Student: The target is a putative pre-16S rRNA nuclease, or possibly one domain of it: MKFQQIETPIEDSLKGLKANPNIKFLCLDVGKKKIGIATGCFNLAISIPYKVIRNQGREKNVNVIMDICKKIRAENIVIGIPLRDSELETSAQYIIKFAEQLSLSRAKIYFQDESFSSCSAADLLQNTGLSRKKKDSIDDAVAASIILTNFFHRVKNLINT

The starting minibinder is: QRRERAAAFFRSLSEEQRAKVLYLMARFVEDGDEEEFRRRARQFFADDEVGEELIEFFLALLQ

Backbone model:
């Protein structure tokens, strides 16, 4: 299935996003070993870390993600994807197949291109003076919150145009 | 509205300050210790009233 057939066009959602002030979003940073998860409120453009889960294969991950969406009443899922990094082509294909399975549920799927992100969660956390303890779980969830914040800024710019 | 004020406050923070707050939230997500999250966040915000509103807003987003 092609990338464009999976993603909900933002234009189709703009009317609903303008009308509903507290629409919740979930955001996924899909890694080989772990998935970082963030949640956020579109109207206020706020995102926060929510959870890190172990990557247990597409079917199990989809079930966990959909259970979270039900729990917090989020029907919109943003997925970070490295669209322009040819060295990550296999990762992008995996993310697209994962998103395809999510789209068969009731969730609306959006992609956020990560190819040109200059700042990583690890870079931001190094600037805070944090020690070298268990930072991998924290990095993944913070990374997901950054992706979601960038998505909110992009969509709000489109609304204001 | 209190949530709008809290959100504006969060956006007014520096990138370093936002990263520190998000780190505190991520640690809470990992260990489940809400009381420790509140303690550290209050200390970071120096018991500011808008900081308290932001803490409550973050916790509400998880529900």
């Amino acid at each position: 299935m092609k990338f464009q057939q999976i993603e909900t066009p933002i234009e189709d959602s703009l009317k609903g996003l303008k009308a509903n002030p507290n629409i919740k979003f979930l955001c996924l940073d899909v890694g080989k070993k772990k998935i970082g998860i963030a949640t956020g409120c579109f109207n206020l453009a706020i995102s926060i870390p929510y959870k890190v889960i172990r990557n247990q294969g597409r079917e199990k991950n989809v079930n966990v993600i959909m259970d979270i969406c039900k729990k917090i009443r989020a029907e919109n899922i943003v997925i970070g994807i490295p669209l322009r990094d040819s060295e990550l082509e296999t990762s992008a294909q995996y993310i697209i197949k994962f998103a395809e399975q999510l789209s068969l549920s009731r969730a609306k799927i959006y992609f956020q291109d990560e190819s040109f992100s200059s700042c990583s969660a690890a870079d931001l956390l190094q600037n805070t003076g944090l020690s070298r303890k268990k930072k991998d779980s924290i990095d993944d969830a913070v990374a997901a919150s950054i992706i979601l914040t960038n998505f909110f800024h992009r969509v709000k710019n489109l609304i204001n145009t | 509205q209190r949530r709008e004020r809290a959100a504006a406050f969060f956006r007014s923070l520096s990138e370093e300050q936002r990263a520190k707050v998000l780190y505190l939230m991520a640690r809470f997500v990992e260990d489940g210790d809400e009381e420790e999250f509140r303690r550290r966040a209050r200390q970071f915000f120096a018991d500011d009233e808008v900081g308290e509103e932001l803490i409550e807003f973050f916790l509400a987003l998880l529900q």

Every structure and binding outcome here is computed, not measured.

Assuming the R3L/L61A/Q63L mutant were built, would it beat the starting design at binding?

Tutor: Probably not; it is predicted to fall far short, with no reliable placement on the target. In the parent, meaning the best design so far, binder Leu61 rests against target Ile48, while binder Arg3 and Gln63 only graze the target. Shortening the leucine may cost hydrophobic contact, but the edits aren't tested separately.

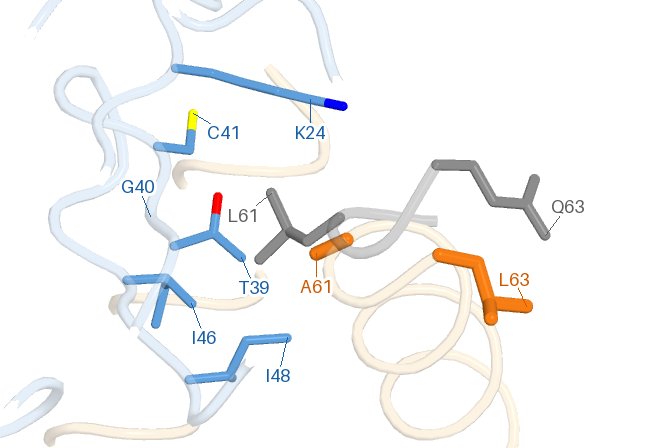
L61A and Q63L, laid onto the parent's pose near target Lys24, Ile46 and Ile48, with old side chains gray, new ones orange and target residues blue. The close-ups each come from a single predicted structure, whose polar contacts are dashed; only those that persist from model to model count as bonds in the text.

Student: Would F10L be a step backward for this binder?

Tutor: Yes, predicted binding worsens greatly. Phe10, in the binder's first helix, lies against target Ile46, and with leucine there the complex can't be modelled with confidence. Leucine is hydrophobic too, so the ring's size and shape probably matter.

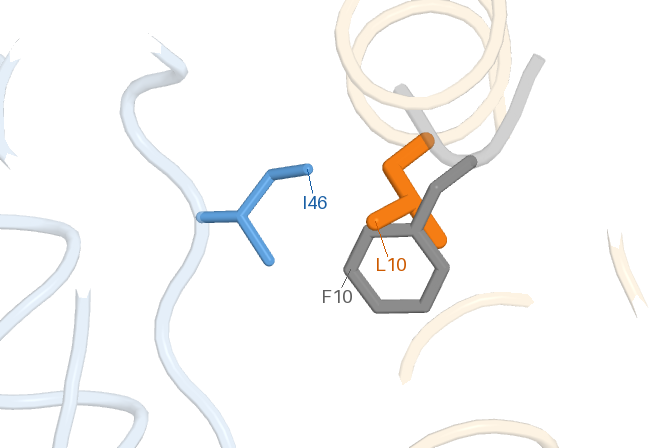
F10L beside target Ile46.

Student: What's the verdict on E16R/M25A/F57L?

Tutor: Unfavourable, with weaker predicted binding. Binder Arg16 gains a hydrogen bond to the backbone of target Asn127, but Ala25 gives up methionine's contacts with target Ile48 and Pro49. Binder Leu57 keeps target Leu44 and loses Ile46, which binder Phe58 also lets go. The lost nonpolar contact seems to outweigh the new bond.

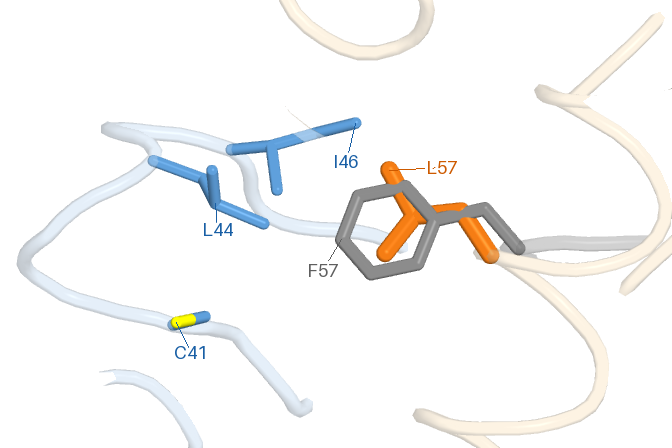
F57L near target Cys41, Leu44 and Ile46.

Student: If F10W/A19H/A26F were made, would it outdo the parent?

Tutor: Probably not; it looks far weaker in the prediction, and its position is uncertain. Each edit enlarges a binder side chain already in contact: Phe10 with target Ile46, Ala19 with Leu124, and Ala26 with Pro49 and Ile138. Crowding is plausible, though I can't say where.

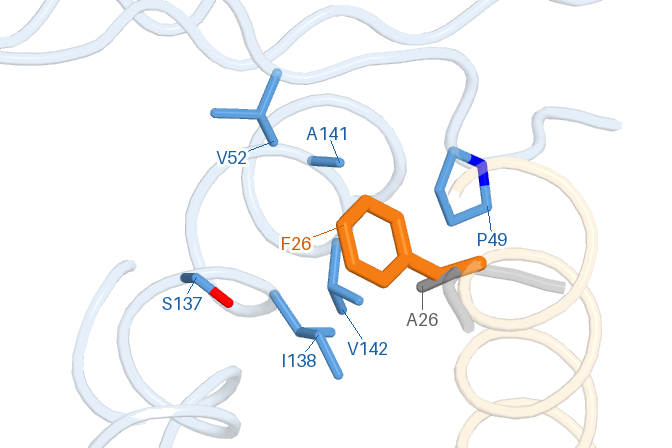
A26F near target Pro49, Ile138 and Val142.

Student: Would A7P/F10Y/R27P set the binder back?

Tutor: Yes, modelled binding worsens. Binder Pro7 and Tyr10 keep the old contacts around target Leu44 and Ile46. Binder Pro27 removes a positive charge near target Lys133, but also loses arginine's contact with Ile138. Both prolines fall within helices, where they can't donate a backbone hydrogen bond, so distortion may contribute.

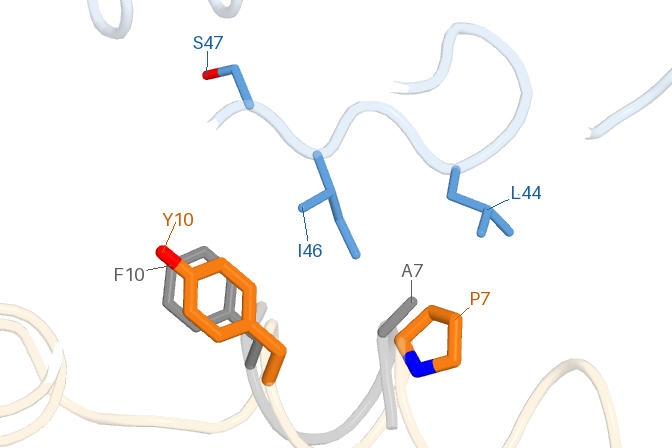
A7P and F10Y beside target Leu44 and Ile46.

Student: What's the verdict on F57L alone?

Tutor: Very unfavourable, with much weaker predicted binding. Phe57, in the binder's fourth helix, spans target Leu44 and Ile46, and the mutant has no dependable pose. This parent seems to need the ring's reach, although that doesn't explain why the earlier triple containing F57L suffers less.

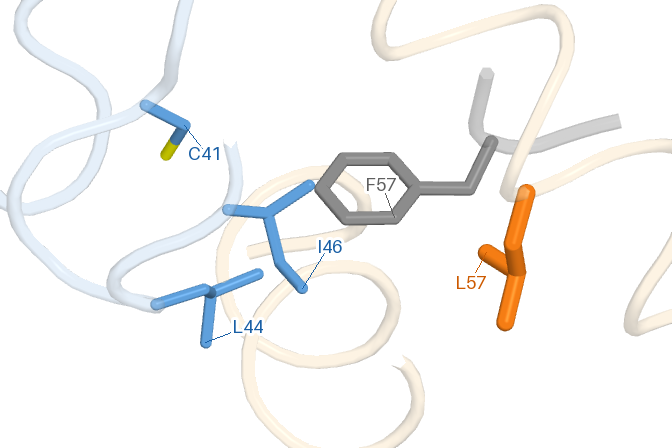
F57L, laid onto the parent's pose near target Leu44 and Ile46.

Student: Assuming A7L/K20S/R27Y were built, would it bind better than the parent?

Tutor: Probably not; it is expected to fall far short, and no trustworthy complex emerges. In the parent, binder Ala7 sits against target Leu44 and Ile46, Lys20 against Thr128, and Arg27 against Ile138. Tyrosine would remove the like-charge pairing with target Lys133, but any such benefit doesn't rescue the combination.

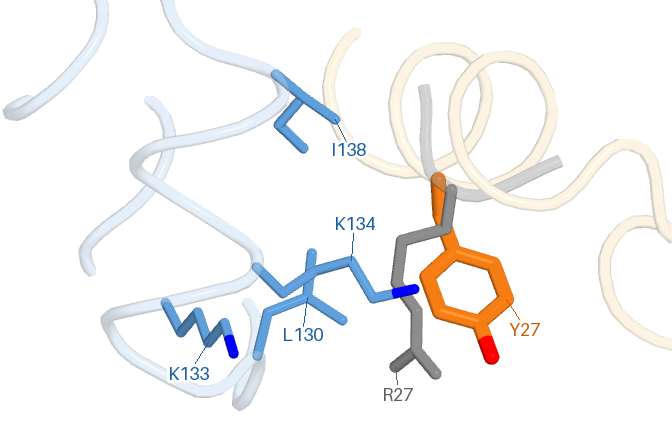
R27Y near target Lys133, Lys134 and Ile138.

Student: Would E16R/V29A/V50E be a step backward?

Tutor: No, the prediction is more like standing still, so the parent stays. Binder Ala29 still reaches target Tyr50, Arg16 just brushes target Asn127, and binder position 50 has no lasting contact either way. Binder Lys20 loses target Thr128 and Phe58 loses Ile46, apparently at little net cost.

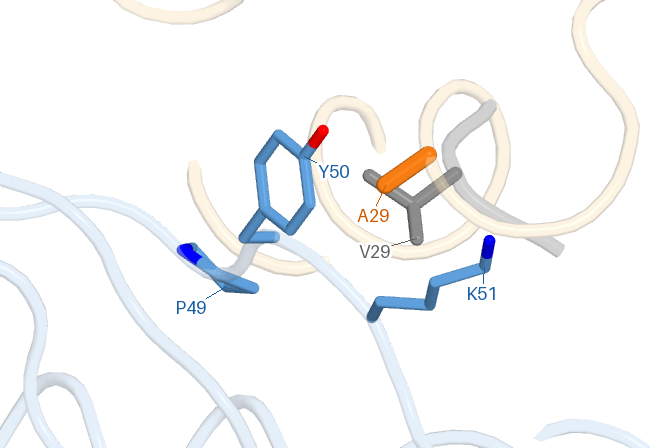
V29A beside target Pro49, Tyr50 and Lys51.

Student: How about the verdict on F57W?

Tutor: Unfavourable, with far weaker computed binding. Tryptophan still covers target Leu44 and Ile46, but its binder neighbour Phe58 loses Ile46. The larger ring may disturb the local fit, yet that contact also vanishes harmlessly in the previous mutant, so the contacts don't explain so large a drop.

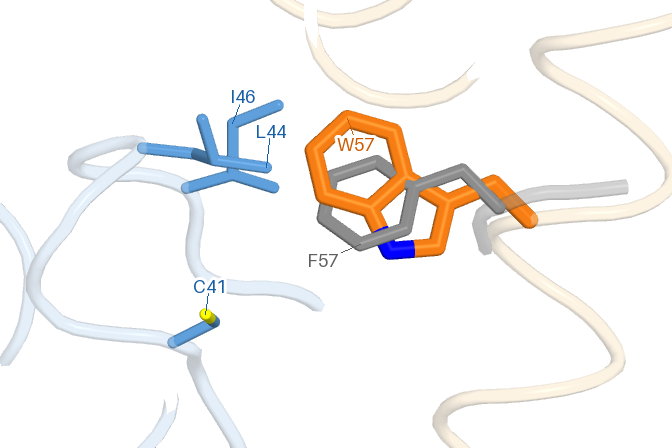
F57W near target Leu44 and Ile46.

Student: Would a V29F mutant beat the parent?

Tutor: Probably not; it is predicted to do much worse, without a convincing docked position. Val29, in the binder's second helix, meets target Tyr50. Since alanine is tolerated there in a combination, I infer room for a small side chain but not for a phenyl ring.

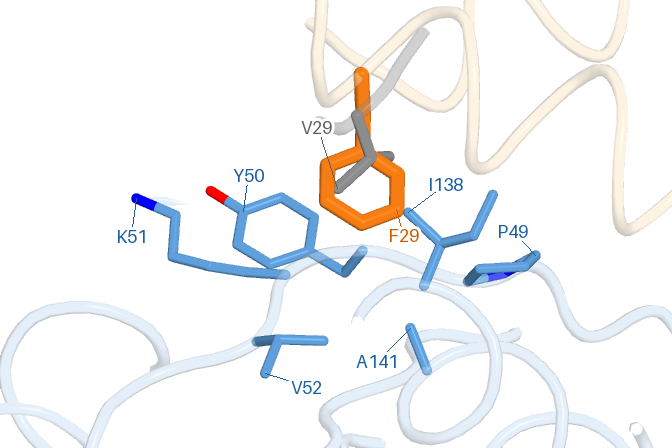
V29F near target Pro49, Tyr50 and Ile138.

Student: Would Y23R be a step backward?

Tutor: No, a predicted step forward, and it becomes the parent. Binder Tyr23 lies against target Leu125, Leu130 and Ile138, whereas arginine keeps just Leu130. Binder Lys20 loses target Thr128, but Leu22 gains Pro49 and Val142. Perhaps a flexible side chain lets the second helix settle differently; the contacts alone give no clear reason.

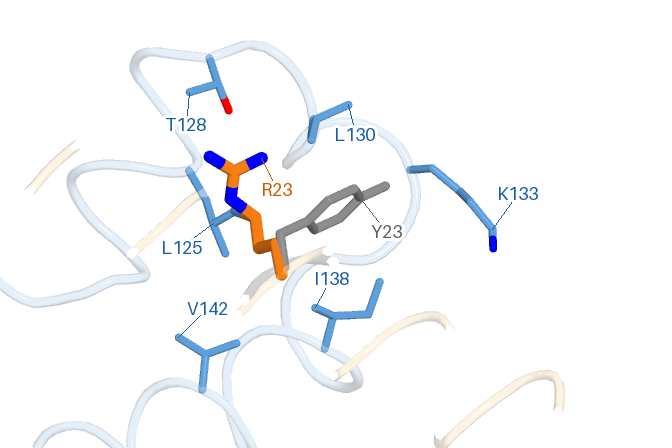
Y23R near target Leu125, Leu130 and Ile138.

Student: What's the verdict on R11Y/E30V/F57L?

Tutor: Favourable: predicted binding improves, and all three edits carry forward. Binder Arg11 hydrogen-bonds to the backbone of target Leu44. Tyr11 bonds to the backbone of Ala45 instead, and also lies against target Ala45, Ile46 and His153. Binder Val30 replaces glutamate's hydrogen bond to target Ser137 with close packing, and Leu57 holds target Leu44 without Ile46.

Student: But F57L hurts the prediction on its own.

Tutor: In the earlier parent, yes. Tyrosine may now supply the cover over target Ile46 that leucine lacks, but no mutant isolates which edit brings the gain.

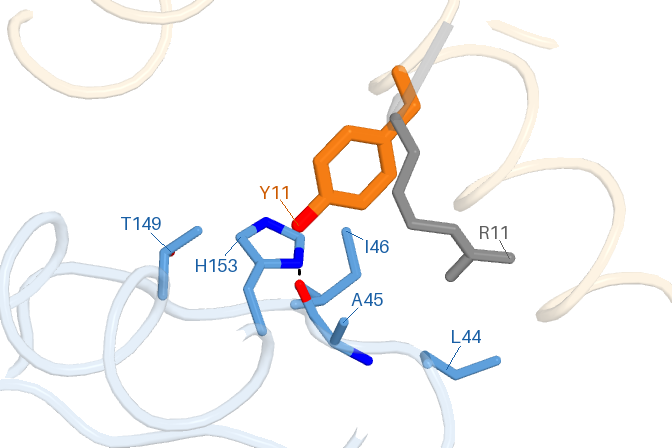
R11Y near target Ala45, Ile46 and His153.

Student: Assuming L61P were built, would it beat this new parent?

Tutor: Probably not; it falls far short in the prediction. Binder Leu61 covers target Ile46 and Ile48, while proline meets Thr39 and Ile48. Nearby, binder Phe58 loses target Ile46, Leu62 loses Ile48, and Gln63 loses its backbone hydrogen bond to target Lys24. Proline likely disrupts the end of the fourth helix.

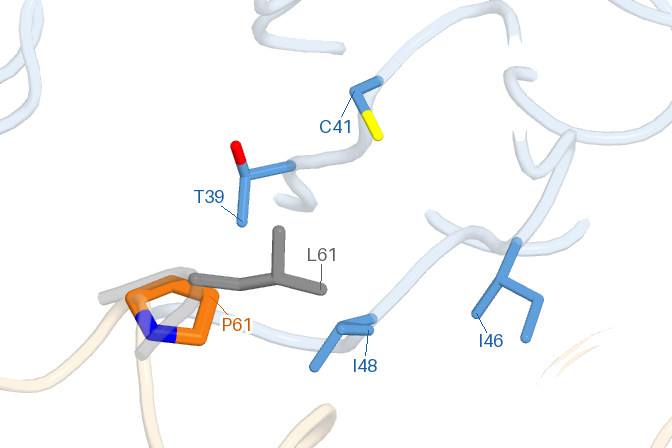
L61P near target Thr39, Ile46 and Ile48.

Student: Would L22F/R23Y/A26V be a step backward?

Tutor: Yes, expected binding worsens sharply. In the current parent, binder Arg23 touches target Ile138 and forms a salt bridge with Asp139. Tyrosine keeps Ile138 and adds Lys134, but can't pair charges. Binder Phe22 and Val26 both press on target Pro49, which binder Met25 and Val29 lose. The missing salt bridge and the added bulk could each contribute.

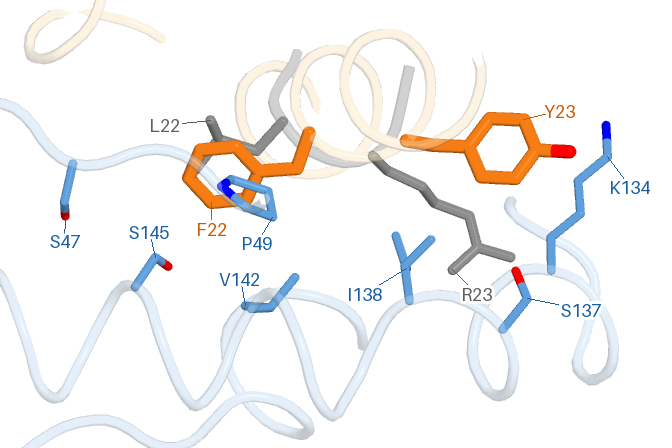
L22F and R23Y near target Pro49, Lys134, Ile138 and Val142.

Student: What's the verdict on R3A?

Tutor: Neutral. Predicted binding is about unchanged, and the edit isn't kept. Arginine and alanine both merely skim target Leu44, so this binder position probably contributes little.

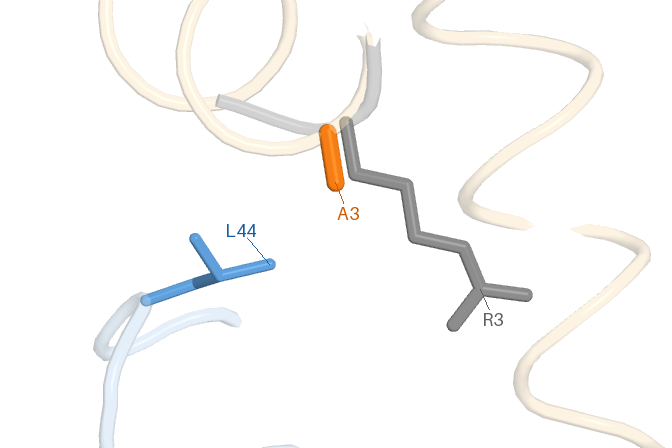
R3A near target Leu44.

Student: If F10I/F58W/L62F were made, would it surpass the parent?

Tutor: Probably not; it is modelled as far weaker, and the binder shifts on the target. Binder Ile10 meets target Ala45 instead of Ile46, Trp58 keeps Ile46 but loses Ile48, and Phe62 keeps Ile48 but loses Tyr50. Binder Tyr11 moves its hydrogen bond from the backbone of target Ala45 to that of Phe42. All three replacements are hydrophobic, which suggests that shape matters along this strand.

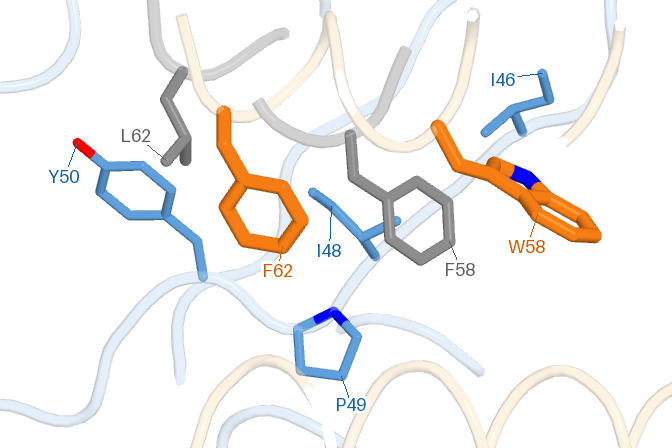
L62F and F58W beside target Ile46, Ile48 and Tyr50.

Student: Would A7L alone be a step backward?

Tutor: Yes, a large one in predicted binding. Leucine touches target Leu44 and Ile46 just as alanine does, but binder Leu57 loses Leu44, and Gln63 loses its bond to target Lys24. Fresh contacts with target Leu124 and Ile138 don't compensate. The longer side chain may wedge the binder out of its best fit.

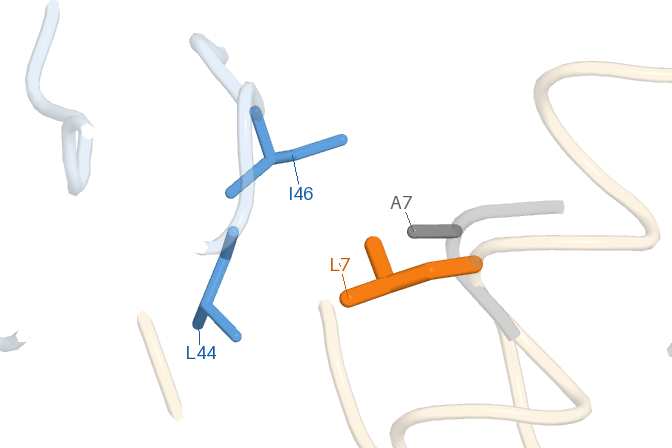
A7L beside target Leu44 and Ile46.

Student: And the verdict on A19E?

Tutor: Neutral, with predicted binding about the same, so the parent stays. Binder Ala19 hardly reaches target Leu124, while glutamate rests against it. Bringing a charge beside a hydrophobic residue may cancel the value of the extra contact.

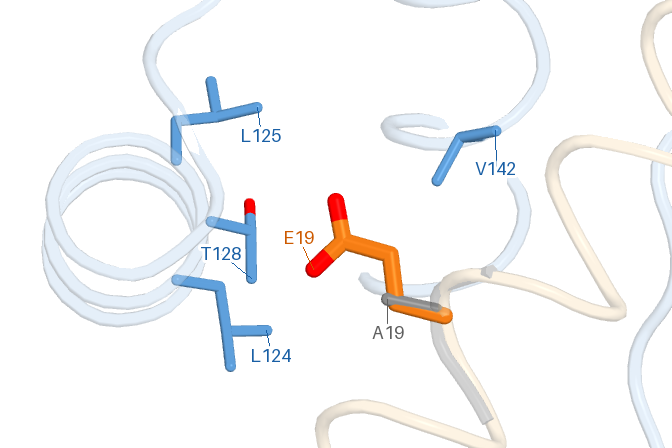
A19E near target Leu124 and Leu125.

Student: Which design is best overall?

Tutor: The one carrying R11Y/Y23R/E30V/F57L, which has a confidently modelled interface and is predicted to bind far better than the start: QRRERAAAFFYSLSEEQRAKVLRLMARFVVDGDEEEFRRRARQFFADDEVGEELIELFLALLQ

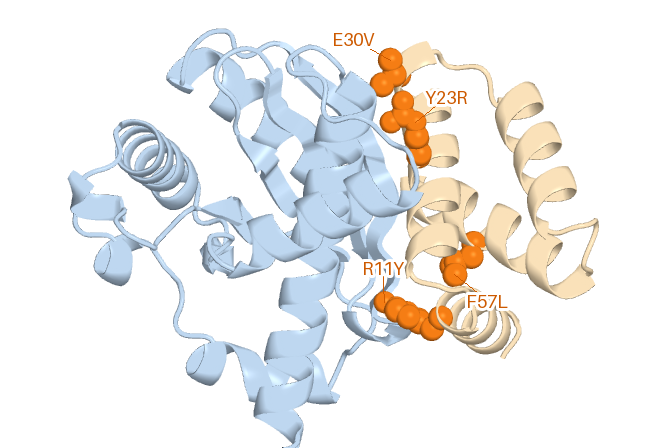
The final complex, with the target pale blue, the binder pale orange and side chains that differ from the start as orange spheres.

Student: So what does this target want from a binder?

Tutor: The predictions favour closely fitted hydrophobic cover over target Leu44, Ile46, Ile48, Pro49 and Tyr50. The binder's first helix supplies a small Ala7, an aromatic Phe10, and Tyr11, which combines ring contact with a hydrogen bond to the target backbone. The fourth helix adds Phe58, Leu61 and Leu62, with Leu57 supported only alongside the other retained edits.

On the second helix, they favour Met25 over target Ile48 and Pro49, compact side chains at binder positions 26 and 29, and Arg23, which in the final model pairs with target Asp139. Binder Arg27 and Val30 rest on target Ile138 and Ser137, while binder positions 3 and 19 look more forgiving.

The predictions argue against prolines in the contacting helices, added bulk at binder positions 7, 29 and 57, and replacing binder Phe10 with an aliphatic residue. A bigger hydrophobic side chain is no guarantee of a better fit here.